# Reshaping a minibinder against a ferritin/DPS domain-containing protein

This site on a ferritin/DPS domain-containing protein poses a mixed chemical problem. Its largely helical surface sets tryptophan, methionine and leucine beside lysine, arginine and glutamate, so a binder has to cover greasy groups while accommodating charges of both signs.

Target sequence: MSESGVDTSKKVAHELSKVLADSFTVYQKTHGYHWNVRGPNFRGLHLLLEEQYNEIWTSIDEIAERIRALDQFAPMGNGALGNLTSIKDGDPTLSAPDMLKDLVDGHETAIATLKAAAKVADEAGDLSTADLCTVRITAHEKHRWMLKASLSA

Starting design, a 93-residue minibinder: GGGAEALSEALREEIARRKEEAKEEGDSAEFKRIDDLDKMLDEFEATAERNFEANLEYIRKEEGGDQEKIDKAEAYYDKVLQAIYNEFMEAVS

Predicted complex (target, then binder):
């Protein structure tokens, strides 16, 4: 049985809140590794991670504004976001390859969360949210792909 | 140089062949799929090149242009490109 329009909007917004929290966490982890990366290729990796965290940063506002468009408050604050994400904090002492592997894992988790949100949005008839999720999945897949290529060396 | 050049040539030829085939068959969805991959390949190459140039610039300015380090940066760049080309060849097929 389909739910009322208000109930489905709250359900979609809840899924997007998990997406937002994942996005913040991957953003912060990418930005932090940009600060801390070392090794013979650190300048290239520094630049790569900067490009990636900037892209992720711009997506955070889009996700939060979509939650607001559903007439729900976007979650904010380290506690609330930490409770919503299943992505763990980064470790600044990791080697460059291990930092990249950690980011790959973060993108994989974010992609899974986005797929779940897209399914809920599609079932709700919320095409705008489903489209946003699809666009974000593609972006995270591209980041993950380039990170994997950088590891294969 | 190296292995990446051969892989690049093979991949570019396959992309061109697959786009022409899709066009001749009227398969607009397949054409768009390959064309999107072609554009993404350009983006990944540009990213790899910028990162390589940043590594080289650092070696030249801060490490005195040490040839051994330049050679290693070139080898790393070649391996990154090979990984990109191998993944895209799989995606195209």
């Amino acid at each position: 049985m389909s739910e009322s329009g208000v109930d489905t909007s709250k359900k979609v917004a809840h899924e997007l809140s998990k997406v937002l929290a994942d996005s913040f966490t991957v953003y912060q982890k990418t930005h932090g590794y940009h600060w801390n990366v070392r090794g013979p290729n650190f300048r290239g990796l520094h630049l790569l991670l900067e490009e990636q965290y900037n892209e992720i940063w711009t997506s955070i506002d889009e996700i939060a504004e979509r939650i607001r468009a559903l007439d729900q408050f976007a979650p904010m604050g380290n506690g609330a976001l930490g409770n919503l994400t299943s992505i763990k904090d980064g470790d600044p002492t990791l080697s460059a390859p291990d930092m990249l592997k950690d980011l790959v894992d973060g993108h994989e988790t974010a992609i899974a969360t986005l797929k779940a949100a897209a399914k809920v949005a599609d079932e709700a008839g919320d095409l705008s949210t489903a489209d946003l999720c699809t666009v974000r999945i593609t972006a995270h897949e591209k980041h993950r792909w380039m990170l994997k290529a950088s590891l294969s060396a | 140089g190296g292995g990446a050049e051969a892989l690049s040539e093979a991949l570019r030829e396959e992309i061109a062949r697959r786009k022409e085939e899709a066009k001749e068959e009227g398969d607009s969805a397949e054409f768009k799929r390959i064309d999107d991959l072609d554009k993404m390949l350009d983006e990944f190459e540009a990213t790899a090149e910028r990162n390589f140039e940043a590594n080289l610039e650092y070696i030249r300015k801060e490490e005195g242009g040490d040839q051994e380090k330049i050679d290693k940066a070139e080898a790393y760049y070649d391996k990154v490109l090979q990984a990109i080309y191998n993944e895209f060849m799989e995606a195209v097929s």

The binder meets the site with its second and third helices. All structures and binding changes here come from computational prediction, with no laboratory measurement.

## F44A and Y76S

Binder F44, on helix 2, lies against target K142, W145 and M146. Y76, on helix 3, touches target N41 and A153 and hydrogen-bonds to the S150 backbone.

Shrinking both is computed to be strongly unfavorable. A44 only grazes target M146, and S76 keeps just A153. Lost packing and the missing hydrogen bond probably contribute, and the starting design stays.

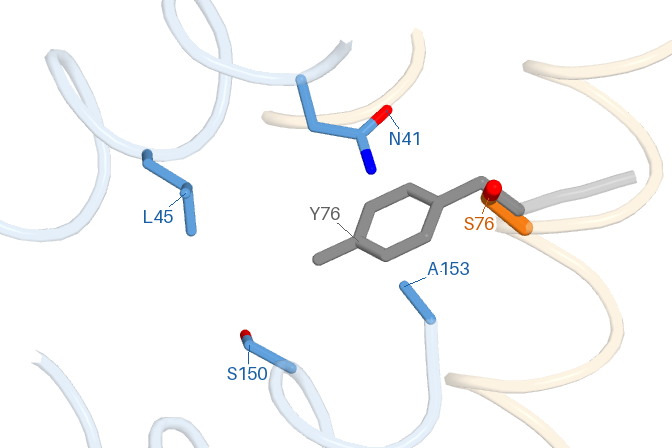
Y76S near target N41, L45, S150 and A153, with the old side chain gray, the new one orange and target residues blue. Throughout, dashed lines are the polar contacts of just the one model drawn; a bond that most other predictions lack is treated as absent in the text.

## E43T and A54T

On helix 2, E43 forms a salt bridge with target K142, while A54 rests against target R43.

With threonine at both, computed binding goes down sharply. No reliable bound arrangement emerges, so contacts cannot explain the result. Threonine removes the charge at 43, and its branched side chain generally suits helices less well.

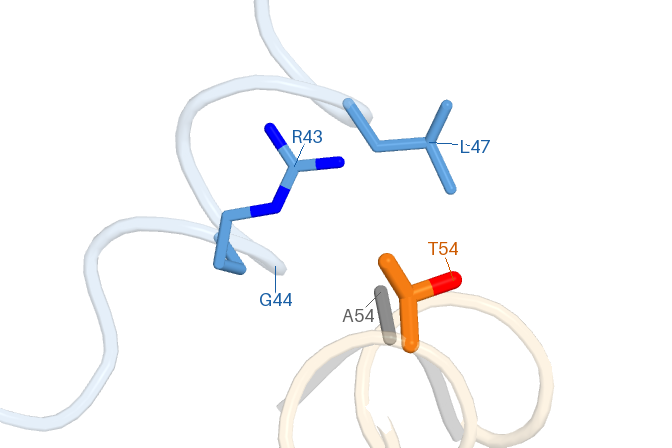
A54T laid onto the earlier design's pose, beside target R43, G44 and L47.

## R50Y, Y58R and K79R

Binder R50 pairs with target E51, and Y58, farther along helix 2, lies against target F42 and R43. On helix 3, K79 touches target A153.

This variant is expected to reduce affinity greatly, and its placement is uncertain. Giving up a salt bridge or bringing a positive charge toward target R43 could be responsible.

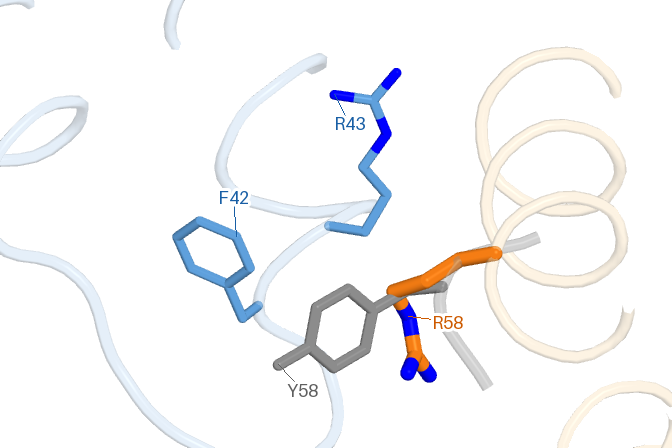
Y58R beside target F42 and R43.

## F44L and E87R

Binder F44 spans target K142, W145 and M146, while E87 meets the same tryptophan from helix 3.

The pair is computed to be favorable, and both swaps carry forward in the best design so far. L44 retains target K142 and W145, and R87 still touches W145. Leucine may preserve enough hydrophobic bulk, and arginine can interact well with aromatic rings, but the contacts reveal no clear cause and neither swap can be credited alone.

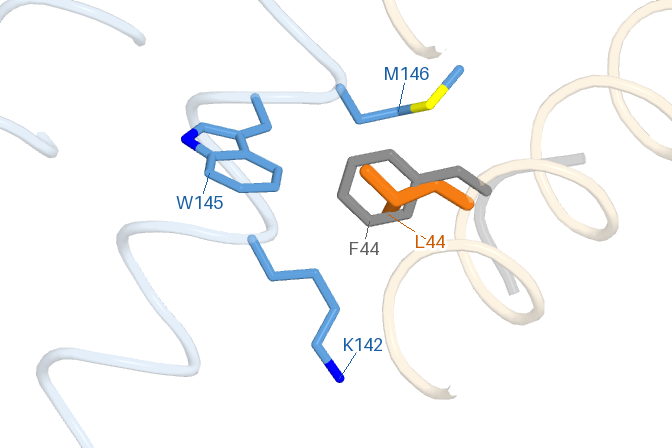
F44L among target K142, W145 and M146.

## R50K and V80L

Binder R50 supplies the salt bridge to target E51, and V80, on helix 3, covers target A149.

Computed binding goes down. K50 scarcely reaches E51, while L80 spreads over target M146, A149 and A153. Other contacts appear, but binder N51, A54 and N55 lose their packing against target G44, R43 and N41, respectively. The weakened charge pair or the larger leucine may shift how helix 2 sits.

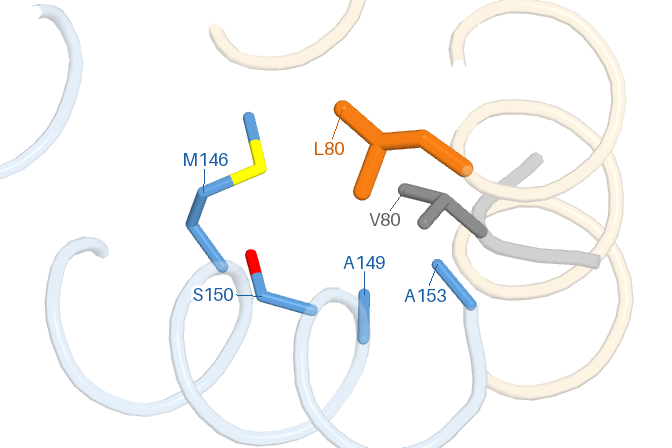
V80L near target M146, A149, S150 and A153.

## N51H and R87L

On helix 2, N51 sits over target G44, while binder R87 leans on target W145.

Together these swaps are computed to be highly unfavorable. H51 keeps target G44, adds L47 and L48, and hydrogen-bonds to E51, but L87 only brushes target W145, K148 and A149. Looser coverage of the tryptophan may outweigh the gains, or the rigid histidine may fit awkwardly.

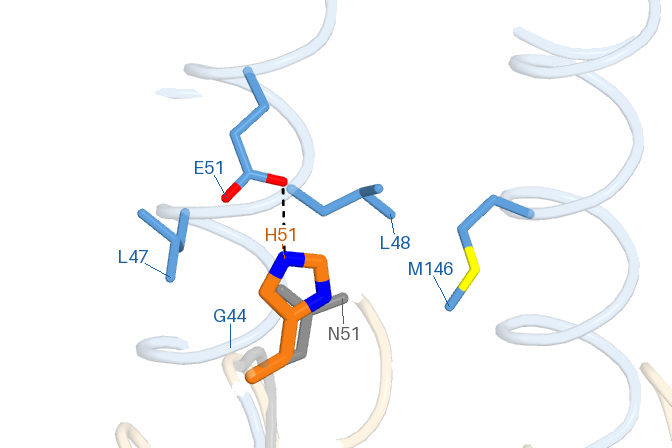
N51H among target G44, L47, L48, E51 and M146.

## L44Q and Y76L

Binder L44 contacts target K142 and W145. Y76 fits against target N41, S150 and A153, making its backbone hydrogen bond.

A large loss of affinity is expected, and the complex has no dependable predicted structure. Plausibly, glutamine is too polar for this patch, while leucine cannot replace the tyrosine's hydrogen bond.

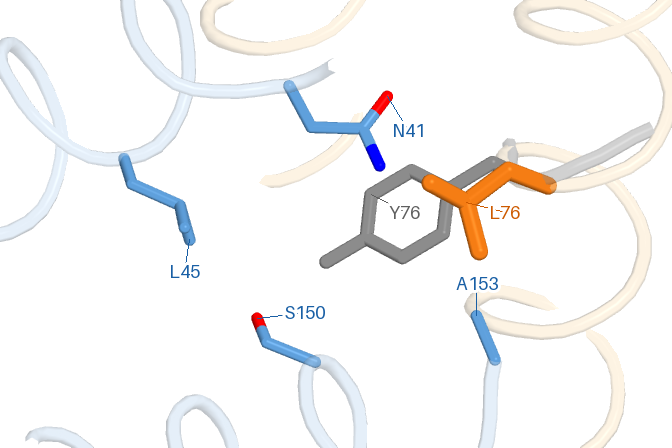
Y76L laid onto the earlier design's pose, near target N41, L45, S150 and A153.

## L44I, Y58F and I84V

Binder L44 touches target K142 and W145, and Y58 touches target F42 and R43. I84, on helix 3, covers target M146 and A149.

Computed binding falls steeply. I44 and F58 keep their partners, but V84 merely skims target W145 and A149. Binder M40 loses the tryptophan as binder A91 gains it. Shortening position 84 may loosen the packing, though the other swaps could also matter.

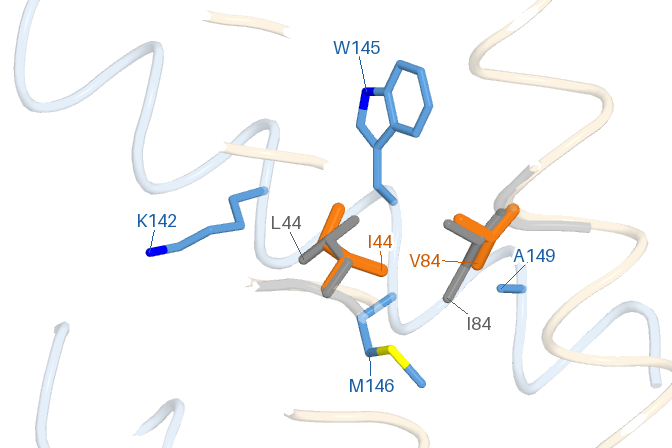
L44I and I84V around target K142, W145, M146 and A149.

## E43Q and Y58K

Binder E43 balances the charge of target K142, and the Y58 ring lies along target F42 and R43.

These swaps are expected to reduce affinity severely, leaving no trustworthy pose to inspect. Removing an acid and adding a base, each beside a positive target residue, probably worsens the charge match.

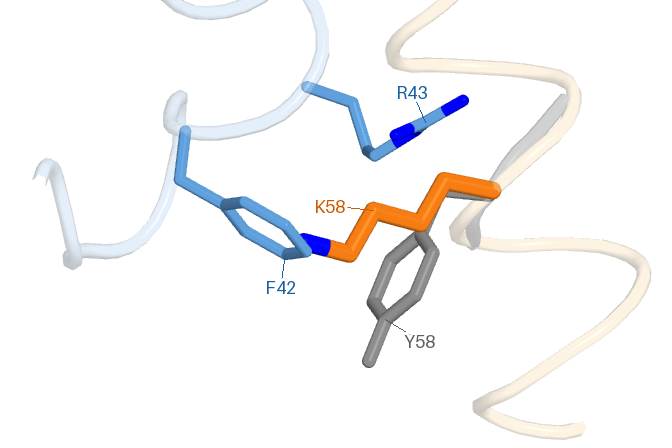
Y58K laid onto the earlier design's pose, beside target F42 and R43.

## Y76H, K79N and F88W

Along helix 3, Y76 contacts target N41, S150 and A153, K79 meets target A153, and F88 rests on target W145.

The combination is computed to be very unfavorable. N79 and W88 retain their partners, and H76 keeps target N41 and A153 but loses S150, including the hydrogen bond. That loss is a likely contributor, although it is not isolated here.

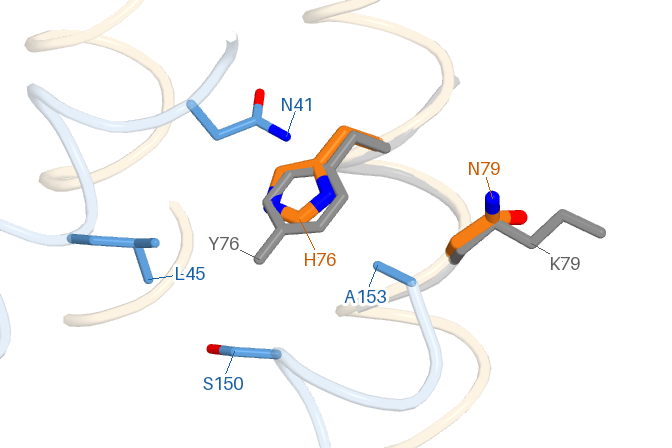
Y76H and K79N near target N41, L45, S150 and A153.

## M40I and E43K

On helix 2, M40 lies across target K142 and W145, and E43 pairs with that same lysine.

Computed binding drops a long way, and the binder cannot be placed with confidence. Reversing the charge likely turns attraction into repulsion, while isoleucine's share is unknown.

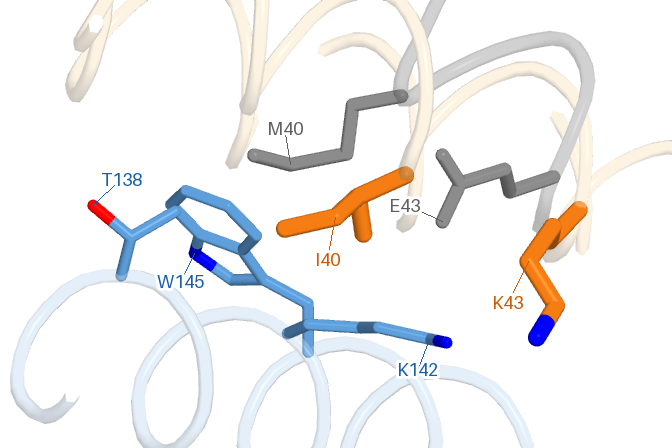
M40I and E43K beside target T138, K142 and W145.

## Y58W and A91E

Binder Y58 covers target F42 and R43, whereas A91, on helix 3, has no consistent target partner.

Predicted affinity is essentially unchanged, so neither swap is kept. W58 holds the same contacts, and E91 reaches target W145. Position 58 seems to tolerate another aromatic ring, and an added contact need not bring a gain.

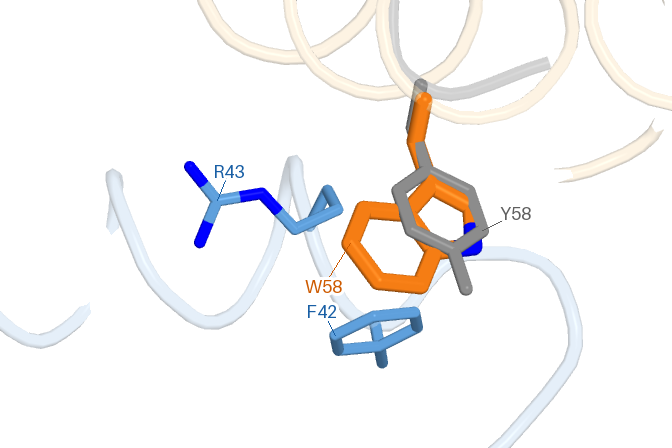
Y58W beside target F42 and R43.

## T47A, N51M and F88M

On helix 2, T47 touches target M146 and N51 touches target G44. On helix 3, F88 meets target W145.

This variant is expected to enhance affinity and becomes the best design so far, with all three swaps kept. A47 and M88 preserve their contacts, while M51 reaches target L48 as well as G44. Flexible, nonpolar methionine may suit that leucine, and alanine may steady the helix, but their contributions cannot be separated.

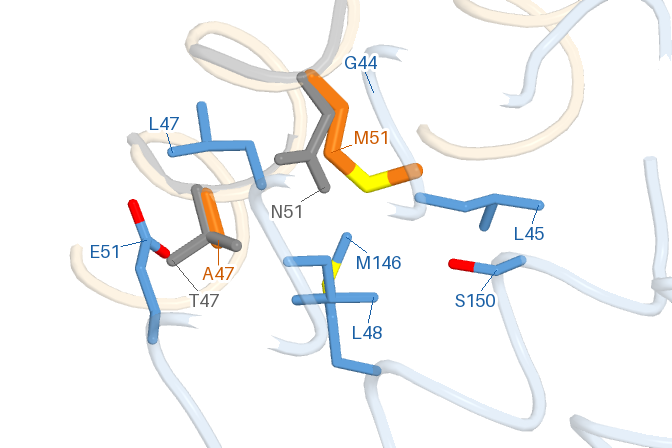
N51M and T47A among target G44, L45, L47, L48, E51, M146 and S150.

## M40R, R50N and I84L

Binder M40 now rests against target K142, R50 pairs with target E51, and I84 covers target M146.

The three swaps are computed to be deeply unfavorable, with no credible binding geometry. Possible causes include repulsion between binder R40 and target K142, loss of the charge at 50, and an altered shape at 84.

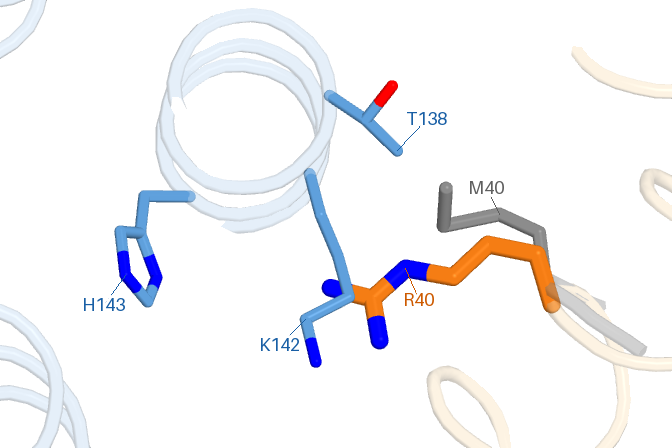
M40R laid onto the earlier design's pose, near target T138, K142 and H143.

## L44V and A48V

Binder L44 now contacts target W145 and M146, while A48, a turn along helix 2, hardly reaches that methionine.

With two valines, computed binding goes down. V44 touches target K142, W145 and M146, V48 meets M146, and binder N55 gains a hydrogen bond to target N41. However, binder A47 and I84 both lose M146, with I84 meeting W145 instead. Extra bulk at 48 may displace useful packing.

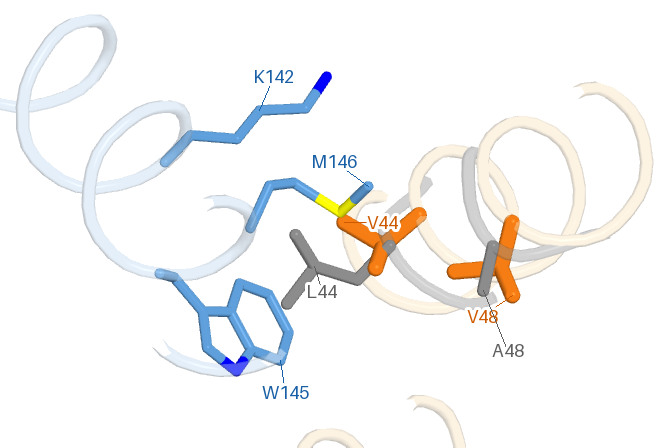
L44V and A48V beside target K142, W145 and M146.

## The design with F44L, T47A, N51M, E87R and F88M

The best design overall carries these five swaps. Its interface is modelled with confidence, and it is predicted to bind better than the starting design.

Final sequence: GGGAEALSEALREEIARRKEEAKEEGDSAEFKRIDDLDKMLDELEAAAERMFEANLEYIRKEEGGDQEKIDKAEAYYDKVLQAIYNRMMEAVS

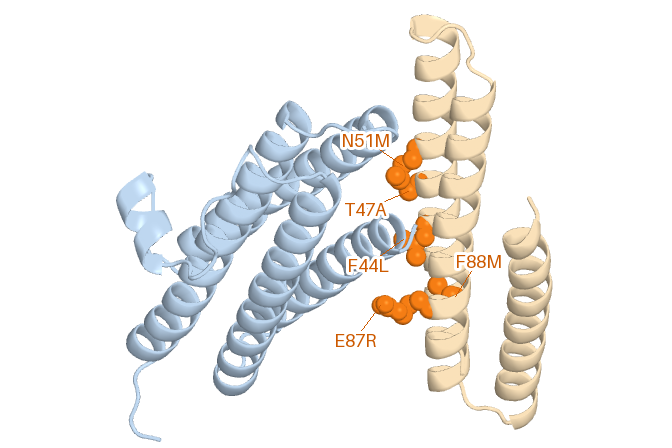
The whole final complex, with the target pale blue, the binder pale orange and side chains that differ from the start as orange spheres.

## What this target wants from a binder

The predictions favor nonpolar coverage of target W145 and M146, supplied by binder L44, A47, I84 and M88, with R87 alongside the tryptophan. Nearby, they favor methionine at binder 40 against target K142, methionine at 51 over target G44 and L48, and compact residues at 54 and 80 against target R43 and A149.

Around this packing, the preferred designs keep glutamate at binder 43 for target K142, arginine at 50 for target E51, an aromatic ring at 58 for target F42 and R43, and tyrosine at 76 for the target's S150 backbone.

Because every variant combines swaps, rules for single positions remain inferences. The predictions argue against breaking either salt bridge, placing positive charges at binder 40, 43 or 58, replacing Y76 or I84, and making position 44 tiny, polar or branched next to the backbone.